# Reviewing a minibinder for a Rhodoferax phosphate-binding protein

The target was the phosphate ABC transporter substrate-binding protein from Rhodoferax sp., possibly a single domain of it.

Target sequence: MTCMSRICIGLLTSLLALGSGHADVFVIASSDAPLQMVDIKDVQSLYMGRRRALKVGGQVQATDLPRNHPLRELFYTQLTGMSVAQVNSYWARLLFSGQSTPPITMADESNMAAYLKRTPSALGYASGPPAPSSGLKVVMVLKSASDATQGNAP

Starting design, an 83-residue minibinder: ESVVDLLESPDPIANALEYLAEDVGKYTRKEQVIVYLLFEKLGKKDPEKGREKFEKFRKLVEKAAESSERLRRLLRKIRRAVA

The two are predicted to dock like this:
Amino acid sequence: MTCMSRICIGLLTSLLALGSGHADVFVIASSDAPLQMVDIKDVQSLYMGRRRALKVGGQVQATDLPRNHPLRELFYTQLTGMSVAQVNSYWARLLFSGQSTPPITMADESNMAAYLKRTPSALGYASGPPAPSSGLKVVMVLKSASDATQGNAP
Amino acid sequence: ESVVDLLESPDPIANALEYLAEDVGKYTRKEQVIVYLLFEKLGKKDPEKGREKFEKFRKLVEKAAESSERLRRLLRKIRRAVA
Repeated sequence: MTCMSRICIGLLTSLLALGSGHADVFVIASSDAPLQMVDIKDVQSLYMGRRRALKVGGQVQATDLPRNHPLRELFYTQLTGMSVAQVNSYWARLLFSGQSTPPITMADESNMAAYLKRTPSALGYASGPPAPSSGLKVVMVLKSASDATQGNAP
Repeated sequence: ESVVDLLESPDPIANALEYLAEDVGKYTRKEQVIVYLLFEKLGKKDPEKGREKFEKFRKLVEKAAESSERLRRLLRKIRRAVA
């Protein structure tokens, strides 16, 4: 009988995904938030200034990271498919026309998490799921296409 | 007092300037006037924050201002407004 140890070339394709380790983005809120789970259209509407409220939970204060933060880039790519340059130009246009209030920019992930814990009406994002009992909860996961196809289950 | 006092929400005018400041060299004349008016309003409302925001803004645009008379004039107007 021939050895059927066919070459598992598929294993080489998962190597590229390990470079980021943070392809998914976790949309988070206070554990005390009235928000349960949100859909992507709701989050898009909040972060692109089309809405300031959700059907459940009322007014929502979106939070953001600084313009050039790598997680912010990943977040808007996963959420909207827009580049950082497109997002920045979009918000500049809305600000100059007075059409909407942009998200509140936090200094980093730690400051964003702290703001969310004390502000049940706020929404933000993280590079990983918050720890259990952290005072934060995940309300949506933005999956990368490469993560979705990787099948890297332990 | 508490973490809330330390992490008080950013002033809306200062937050808007976070989104606008880096690209100011690319804006039209009317848009640059709006940036100036935001700094002027912030400087009257909270002079300390206005000066702080101007220093960050100046550092972001100073190189572009070397080759742009319009941007140099904008920086001078903002400096006077937040002084």

All structures and binding outcomes here are predictions, with no experiments behind them.

## How the starting design sat

Binder residues A16, L20, Y27, E31, I34 and V35 covered a hydrophobic helical patch formed by target A92, L95 and F96. Binder Y19 lay against target W91, P102 and P103 and hydrogen-bonded to D64, R67 and the P103 backbone. Nearby, binder N15 bonded to the backbone of target P103 and T105, and binder P10 rested on target I104. The binder's E22 and D23 formed salt bridges with target R67.

Each step mutated the parent sequence, meaning the best design so far.

## The hydrophobic patch and the binder's N-terminal end

Step 1 made L7→I and A16→L, and predicted binding fell sharply. Binder L7, in a loop, had only grazed the target, while A16 on helix 2 sat against target L95. The variant could not be placed reliably. Leucine may have crowded L95, though the two mutations were not separated.

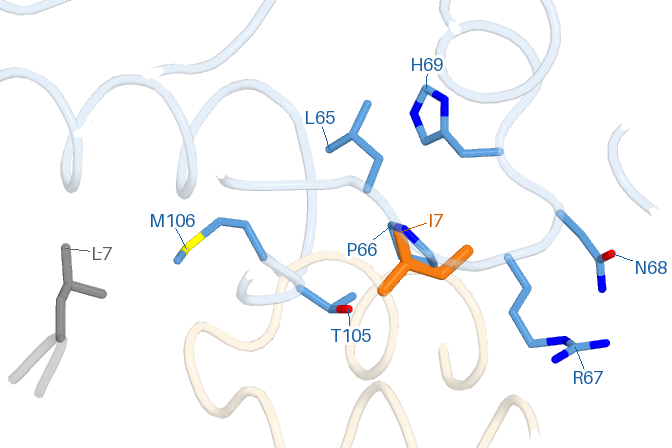
L7→I laid onto the parent's pose near target R67, N68 and T105, with the old side chain gray, the new one orange and target residues blue. In every panel, a dashed line is a polar contact in that particular model; the text goes by what most predictions agree on, which may be fewer bonds.

In step 2, E31→Y was expected to bind far less well than the parent sequence. The helix 3 glutamate had leaned on target F96, and with tyrosine no dependable pose emerged. Aromatic rings often pair well, but this one may have lacked room.

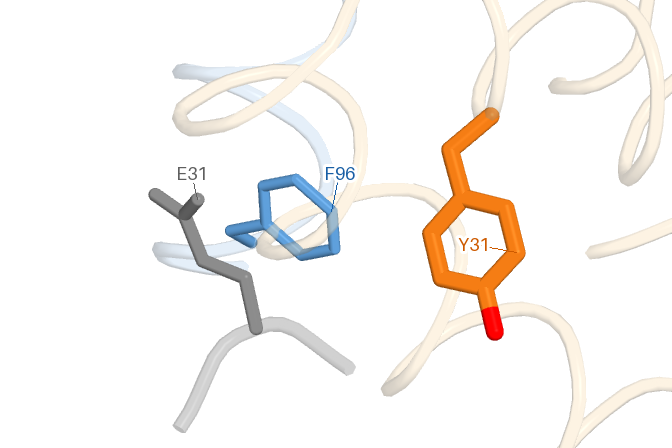
E31→Y laid onto the parent's pose beside target F96.

The L6→R form, in step 3, was predicted to grip the target more tightly. Leucine on helix 1 had made no lasting contact, whereas the longer arginine reached target G98. The pose shifted: binder V3 met target L95, binder L60 met target R67, and binder D23 traded its R67 salt bridge for a hydrogen bond to target S89. Binder P10 left target I104. The benefit may have come from the new reach or the reseating, and L6→R entered the parent sequence.

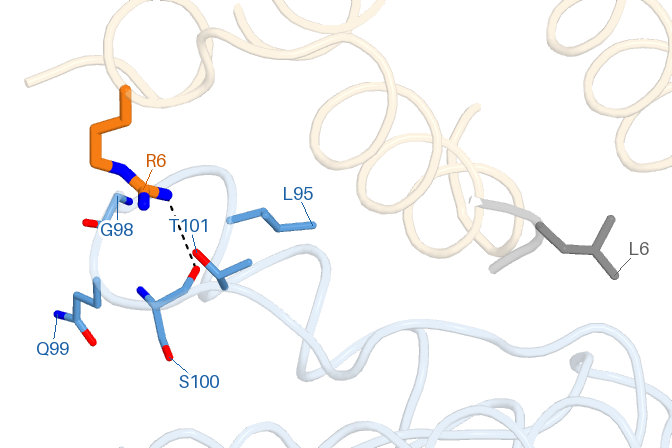
L6→R near target L95, G98 and T101, with the old binder laid onto the new pose.

## Helices 2 and 3

Step 4 combined P12→Q and I34→L, and the target was predicted to associate less readily with this variant. Position 12 on helix 2 had no persistent contact with either residue, and position 34 on helix 3 still touched target F96. The contacts did not explain the decline.

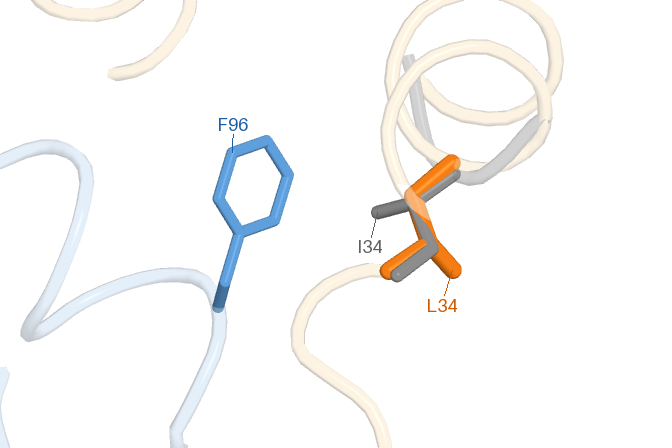
I34→L beside target F96.

With E18→L and L20→H in step 5, computed binding dropped steeply. On helix 2, E18 had hydrogen-bonded to target R67 through its backbone, and L20 had spanned target A92, L95 and F96. No convincing pose remained. A polar histidine plausibly suited that greasy surface poorly, although E18→L may have contributed.

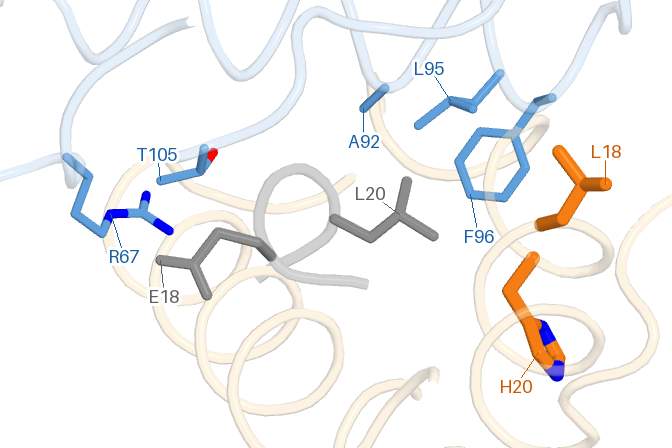
E18→L and L20→H laid onto the parent's pose near target R67, A92, L95 and F96.

Step 6, E18→K with Y19→H, was expected to weaken binding greatly. The binder's tyrosine had combined ring packing on target W91 and P102 with hydrogen bonds to target D64 and the P103 backbone. The variant had no trustworthy placement. Histidine was probably too short to do both jobs, and lysine put positive charge near target R67.

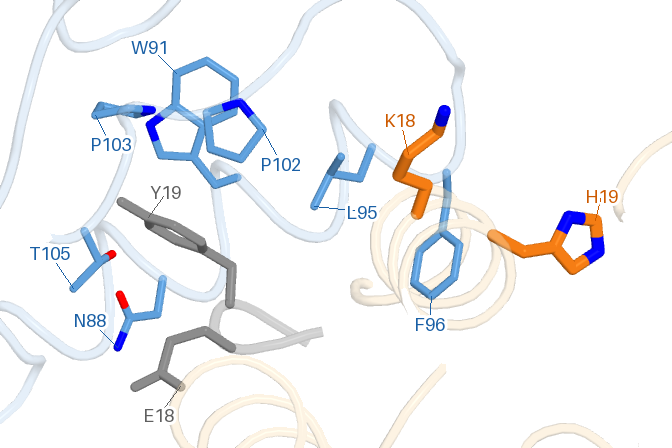
Y19→H and E18→K laid onto the parent's pose near target W91, P102 and P103.

In step 7, the L38→F form was predicted to hold the target far less tightly. L38 on helix 3 had no sustained contact with the target, yet the variant lost any clear pose. An effect on the binder's own packing was possible, but the contacts offered no explanation.

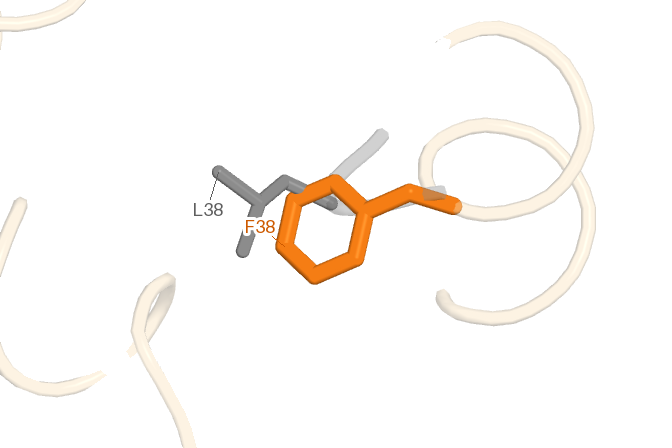
L38→F laid onto the parent's pose, with no target residue close enough to draw.

Step 8 made L20→A and E31→D, and modelled association was much poorer. Both shortened side chains still touched target F96, but alanine no longer reached target A92 or L95. Binder N15 lost its bonds to the target's P103 and T105 backbone, and binder Y19 its bond to target D64. Thinner coverage of the patch may have loosened the neighboring polar contacts.

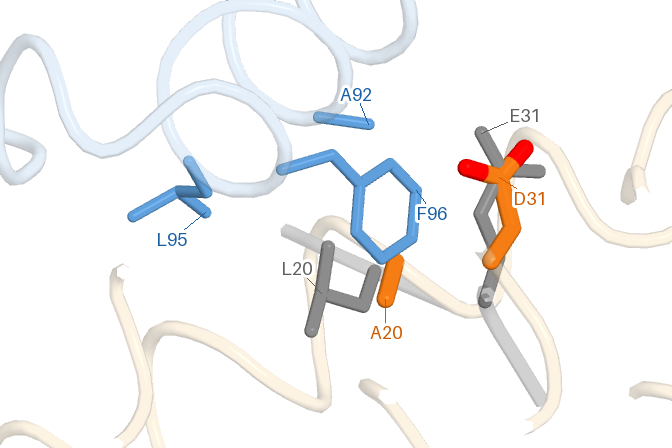
L20→A and E31→D beside target A92, L95 and F96.

## Behind the contact surface

With L38→F and F57→Y in step 9, predicted binding rose sharply. Neither position, on helices 3 and 4, held a contact with the target before or after. Elsewhere, binder Y19 regained its backbone bond to target R67, binder D23 recovered its R67 salt bridge, and binder E22 bonded to target N68. The contacts of binder V3 with target L95, binder L60 with target R67, and binder D23 with target S89 disappeared.

Since L38→F alone had fared badly, F57→Y made the difference in that background, perhaps by changing how the helices packed together. It was never tried alone. Both mutations joined the parent sequence.

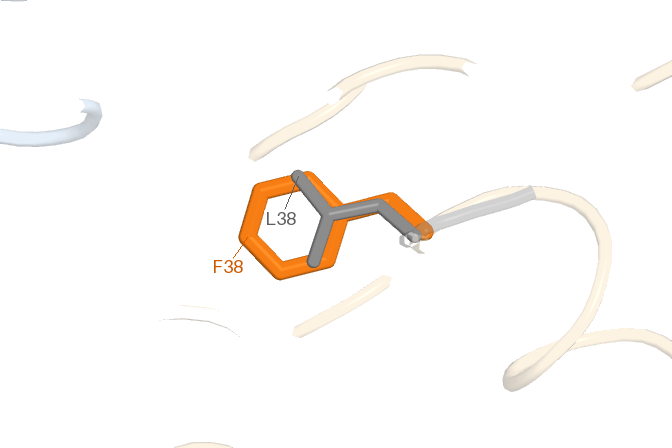
L38→F, with no target residue close enough to draw.

## Around target L95 and F96

Step 10, A16→G with I34→V, was expected to reduce binding relative to the new parent sequence. Glycine hardly brushed target L95, where alanine had packed, while valine stayed against target F96. Each mutation removed a carbon from the hydrophobic contact, and glycine may also have destabilized helix 2.

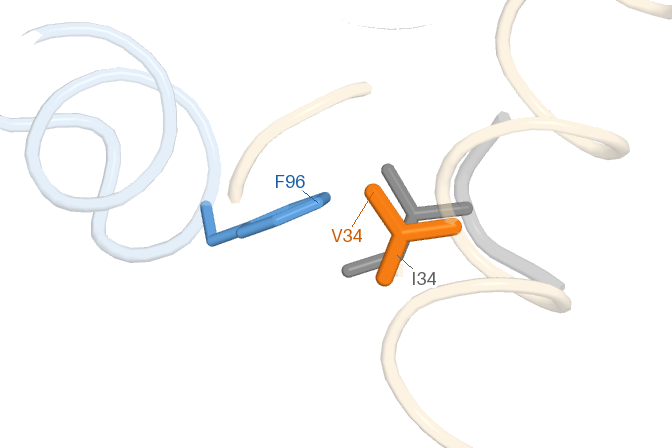
I34→V beside target F96.

The L20→N form, in step 11, had a far weaker predicted grip. Leucine had covered target A92, L95 and F96, and asparagine gave no reliable pose. Because the two are similar in size, this single mutation suggested a need for nonpolar bulk, consistent with the histidine and alanine variants.

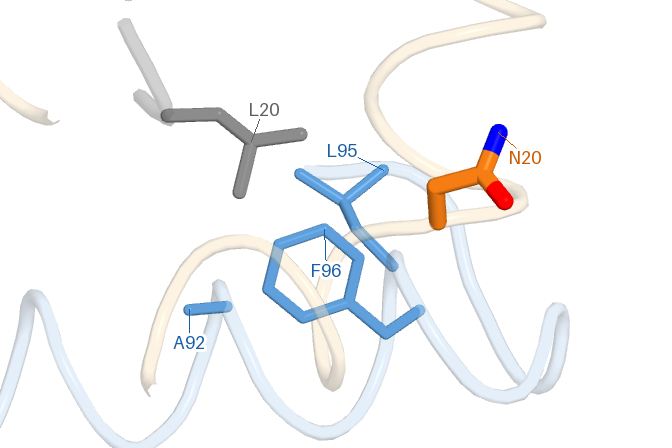
L20→N laid onto the parent's pose beside target A92, L95 and F96.

Step 12 paired D23→P with I34→N, and the target was predicted to associate much less readily. Proline gave up the loop's salt bridge to target R67 and only skimmed target S89. Asparagine exchanged packing on target F96 for a hydrogen bond to its backbone. In the shifted pose, binder L7 met target T101 and binder Y19 met target N88 and A92, but binder N15 lost its bonds to target P103 and T105. The new contacts apparently could not replace the old.

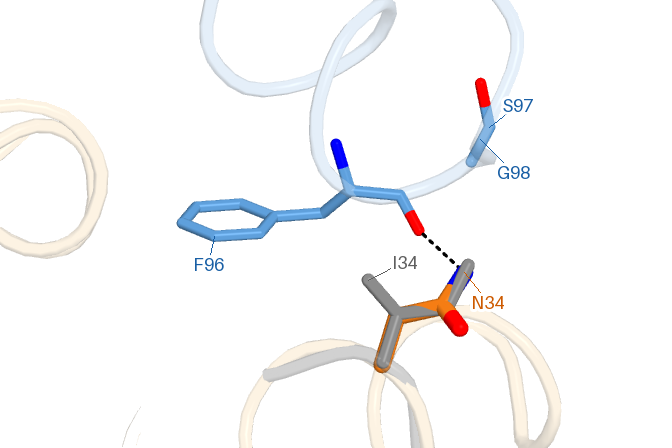
I34→N near target F96, S97 and G98, with the old binder laid onto the new pose.

## The binder's loops and helix 2

With L7→R in step 13, computed binding went down steeply. The loop leucine had lightly touched target T101, and arginine found no stable partner. The pose moved, and binder E22 lost its bond to target N68. Leucine may have helped position the binder's N-terminal end, since its own contact seemed too slight to explain the loss.

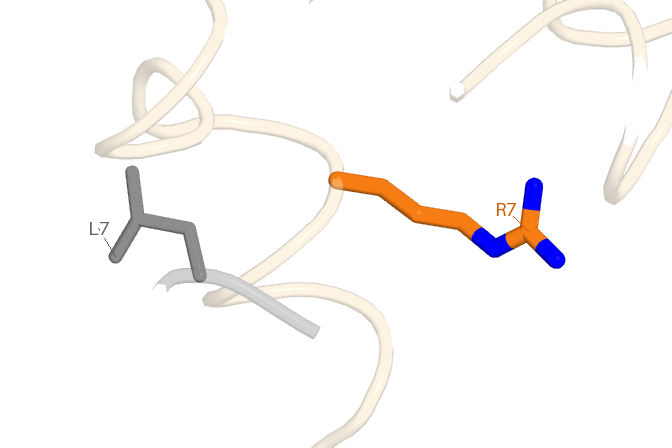
L7→R with the old binder laid onto the new pose and no target residue close enough to draw.

Step 14, A16→I with E18→R, was expected to leave binding far below that of the parent sequence. Binder A16 had fitted against target L95, while E18 now just grazed target T105. No credible pose was found. The branched isoleucine may have been too bulky, or the arginine unwelcome near target R67.

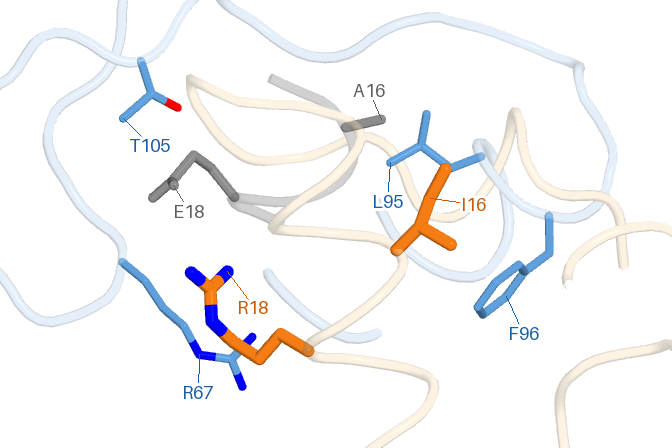
A16→I and E18→R laid onto the parent's pose near target R67, L95, F96 and T105.

In step 15, the form carrying A16→E and E22→I was predicted to grip much more weakly. Binder E22 had lain along target R67, paired with its charge and bonded to target N68. The variant's placement was uncertain. Isoleucine could supply neither polar interaction, and glutamate at 16 would have pushed a charge against target L95.

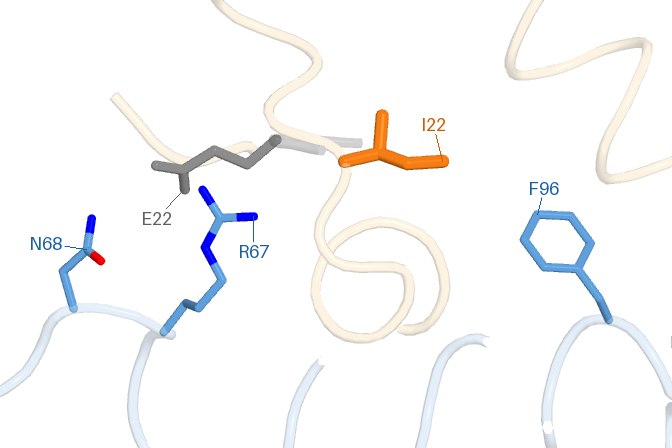
E22→I with target R67, N68 and F96.

Step 16 made A16→H and Y19→T, and modelled association fell far behind. The contacts of binder A16 with target L95 and binder Y19 with target D64, W91 and P102 gave way to an unresolved pose. Threonine kept a hydroxyl but lacked tyrosine's ring and reach, while histidine again enlarged position 16.

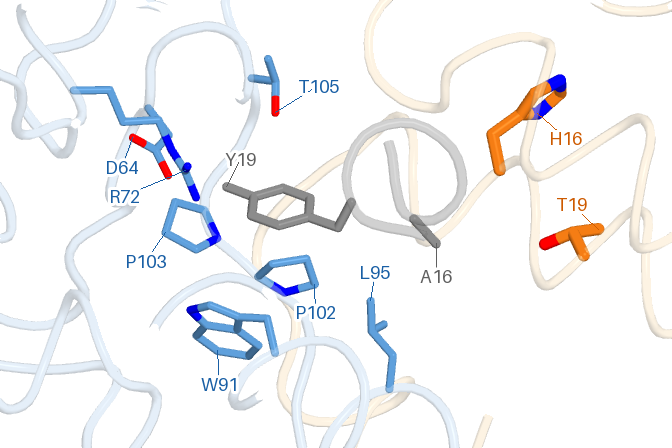
Y19→T and A16→H laid onto the parent's pose near target D64, W91, L95 and P102.

With E22→K and Y27→F in step 17, predicted binding dropped sharply. Lysine still lay against target R67 but lost the salt bridge and the bond to target N68. Phenylalanine kept the loop tyrosine's packing on target A92 and F96. Binder R6 gained packing on target G98 and binder N15 a bond to the target's P102 backbone, while binder Y19 lost its bonds to target R67 and P103. Charge reversal was the likelier cause, though it was not isolated.

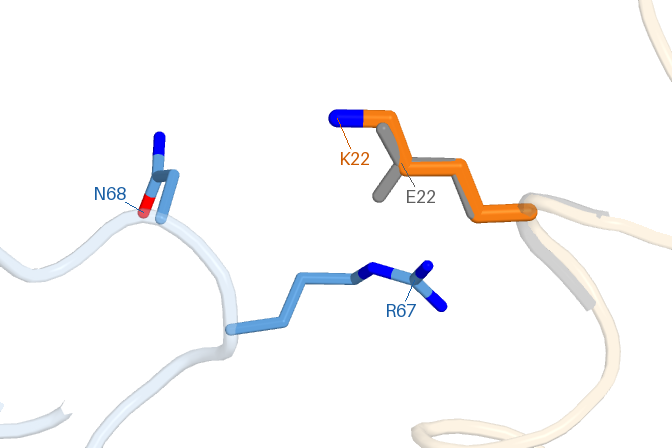
E22→K beside target R67 and N68.

## The final design

The best design came from step 9 and carried L6→R, L38→F and F57→Y. It was predicted to bind far better than the start, with a confidently modelled interface in which binder R6 bonded to the backbone of target G98 and binder V3 packed against that residue.

Final sequence: ESVVDRLESPDPIANALEYLAEDVGKYTRKEQVIVYLFFEKLGKKDPEKGREKFEKYRKLVEKAAESSERLRRLLRKIRRAVA

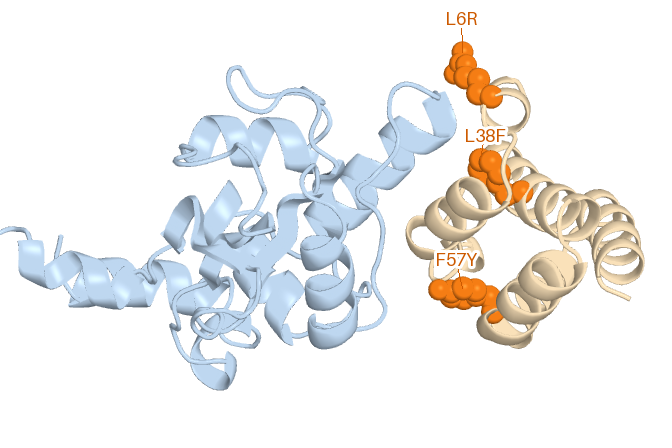
The final complex, with the target pale blue, the binder pale orange and side chains that differ from the start as orange spheres.

## What this target wants

The predictions favored close nonpolar coverage of target A92, L95 and F96. That meant leucine at binder position 20, isoleucine at 34 and a small alanine at 16, supported by Y27, E31 and V35. Polar or short residues at 20 and tyrosine at 31 were disfavored. Every replacement at 16 or 34 also fared worse, though always alongside another mutation.

Around the patch, they favored binder Y19 linking target W91 and P102 to D64, binder N15 bonding to the target's P103 and T105 backbone, and acidic residues at binder positions 22 and 23 facing target R67. Shortening position 19 or removing those charges looked best avoided, again on evidence from paired mutations.

At the edge, the predictions favored arginine at binder position 6, beside target G98, and keeping leucine at 7. Behind the interface, they favored the binder's F38 together with Y57, and disfavored F38 without it.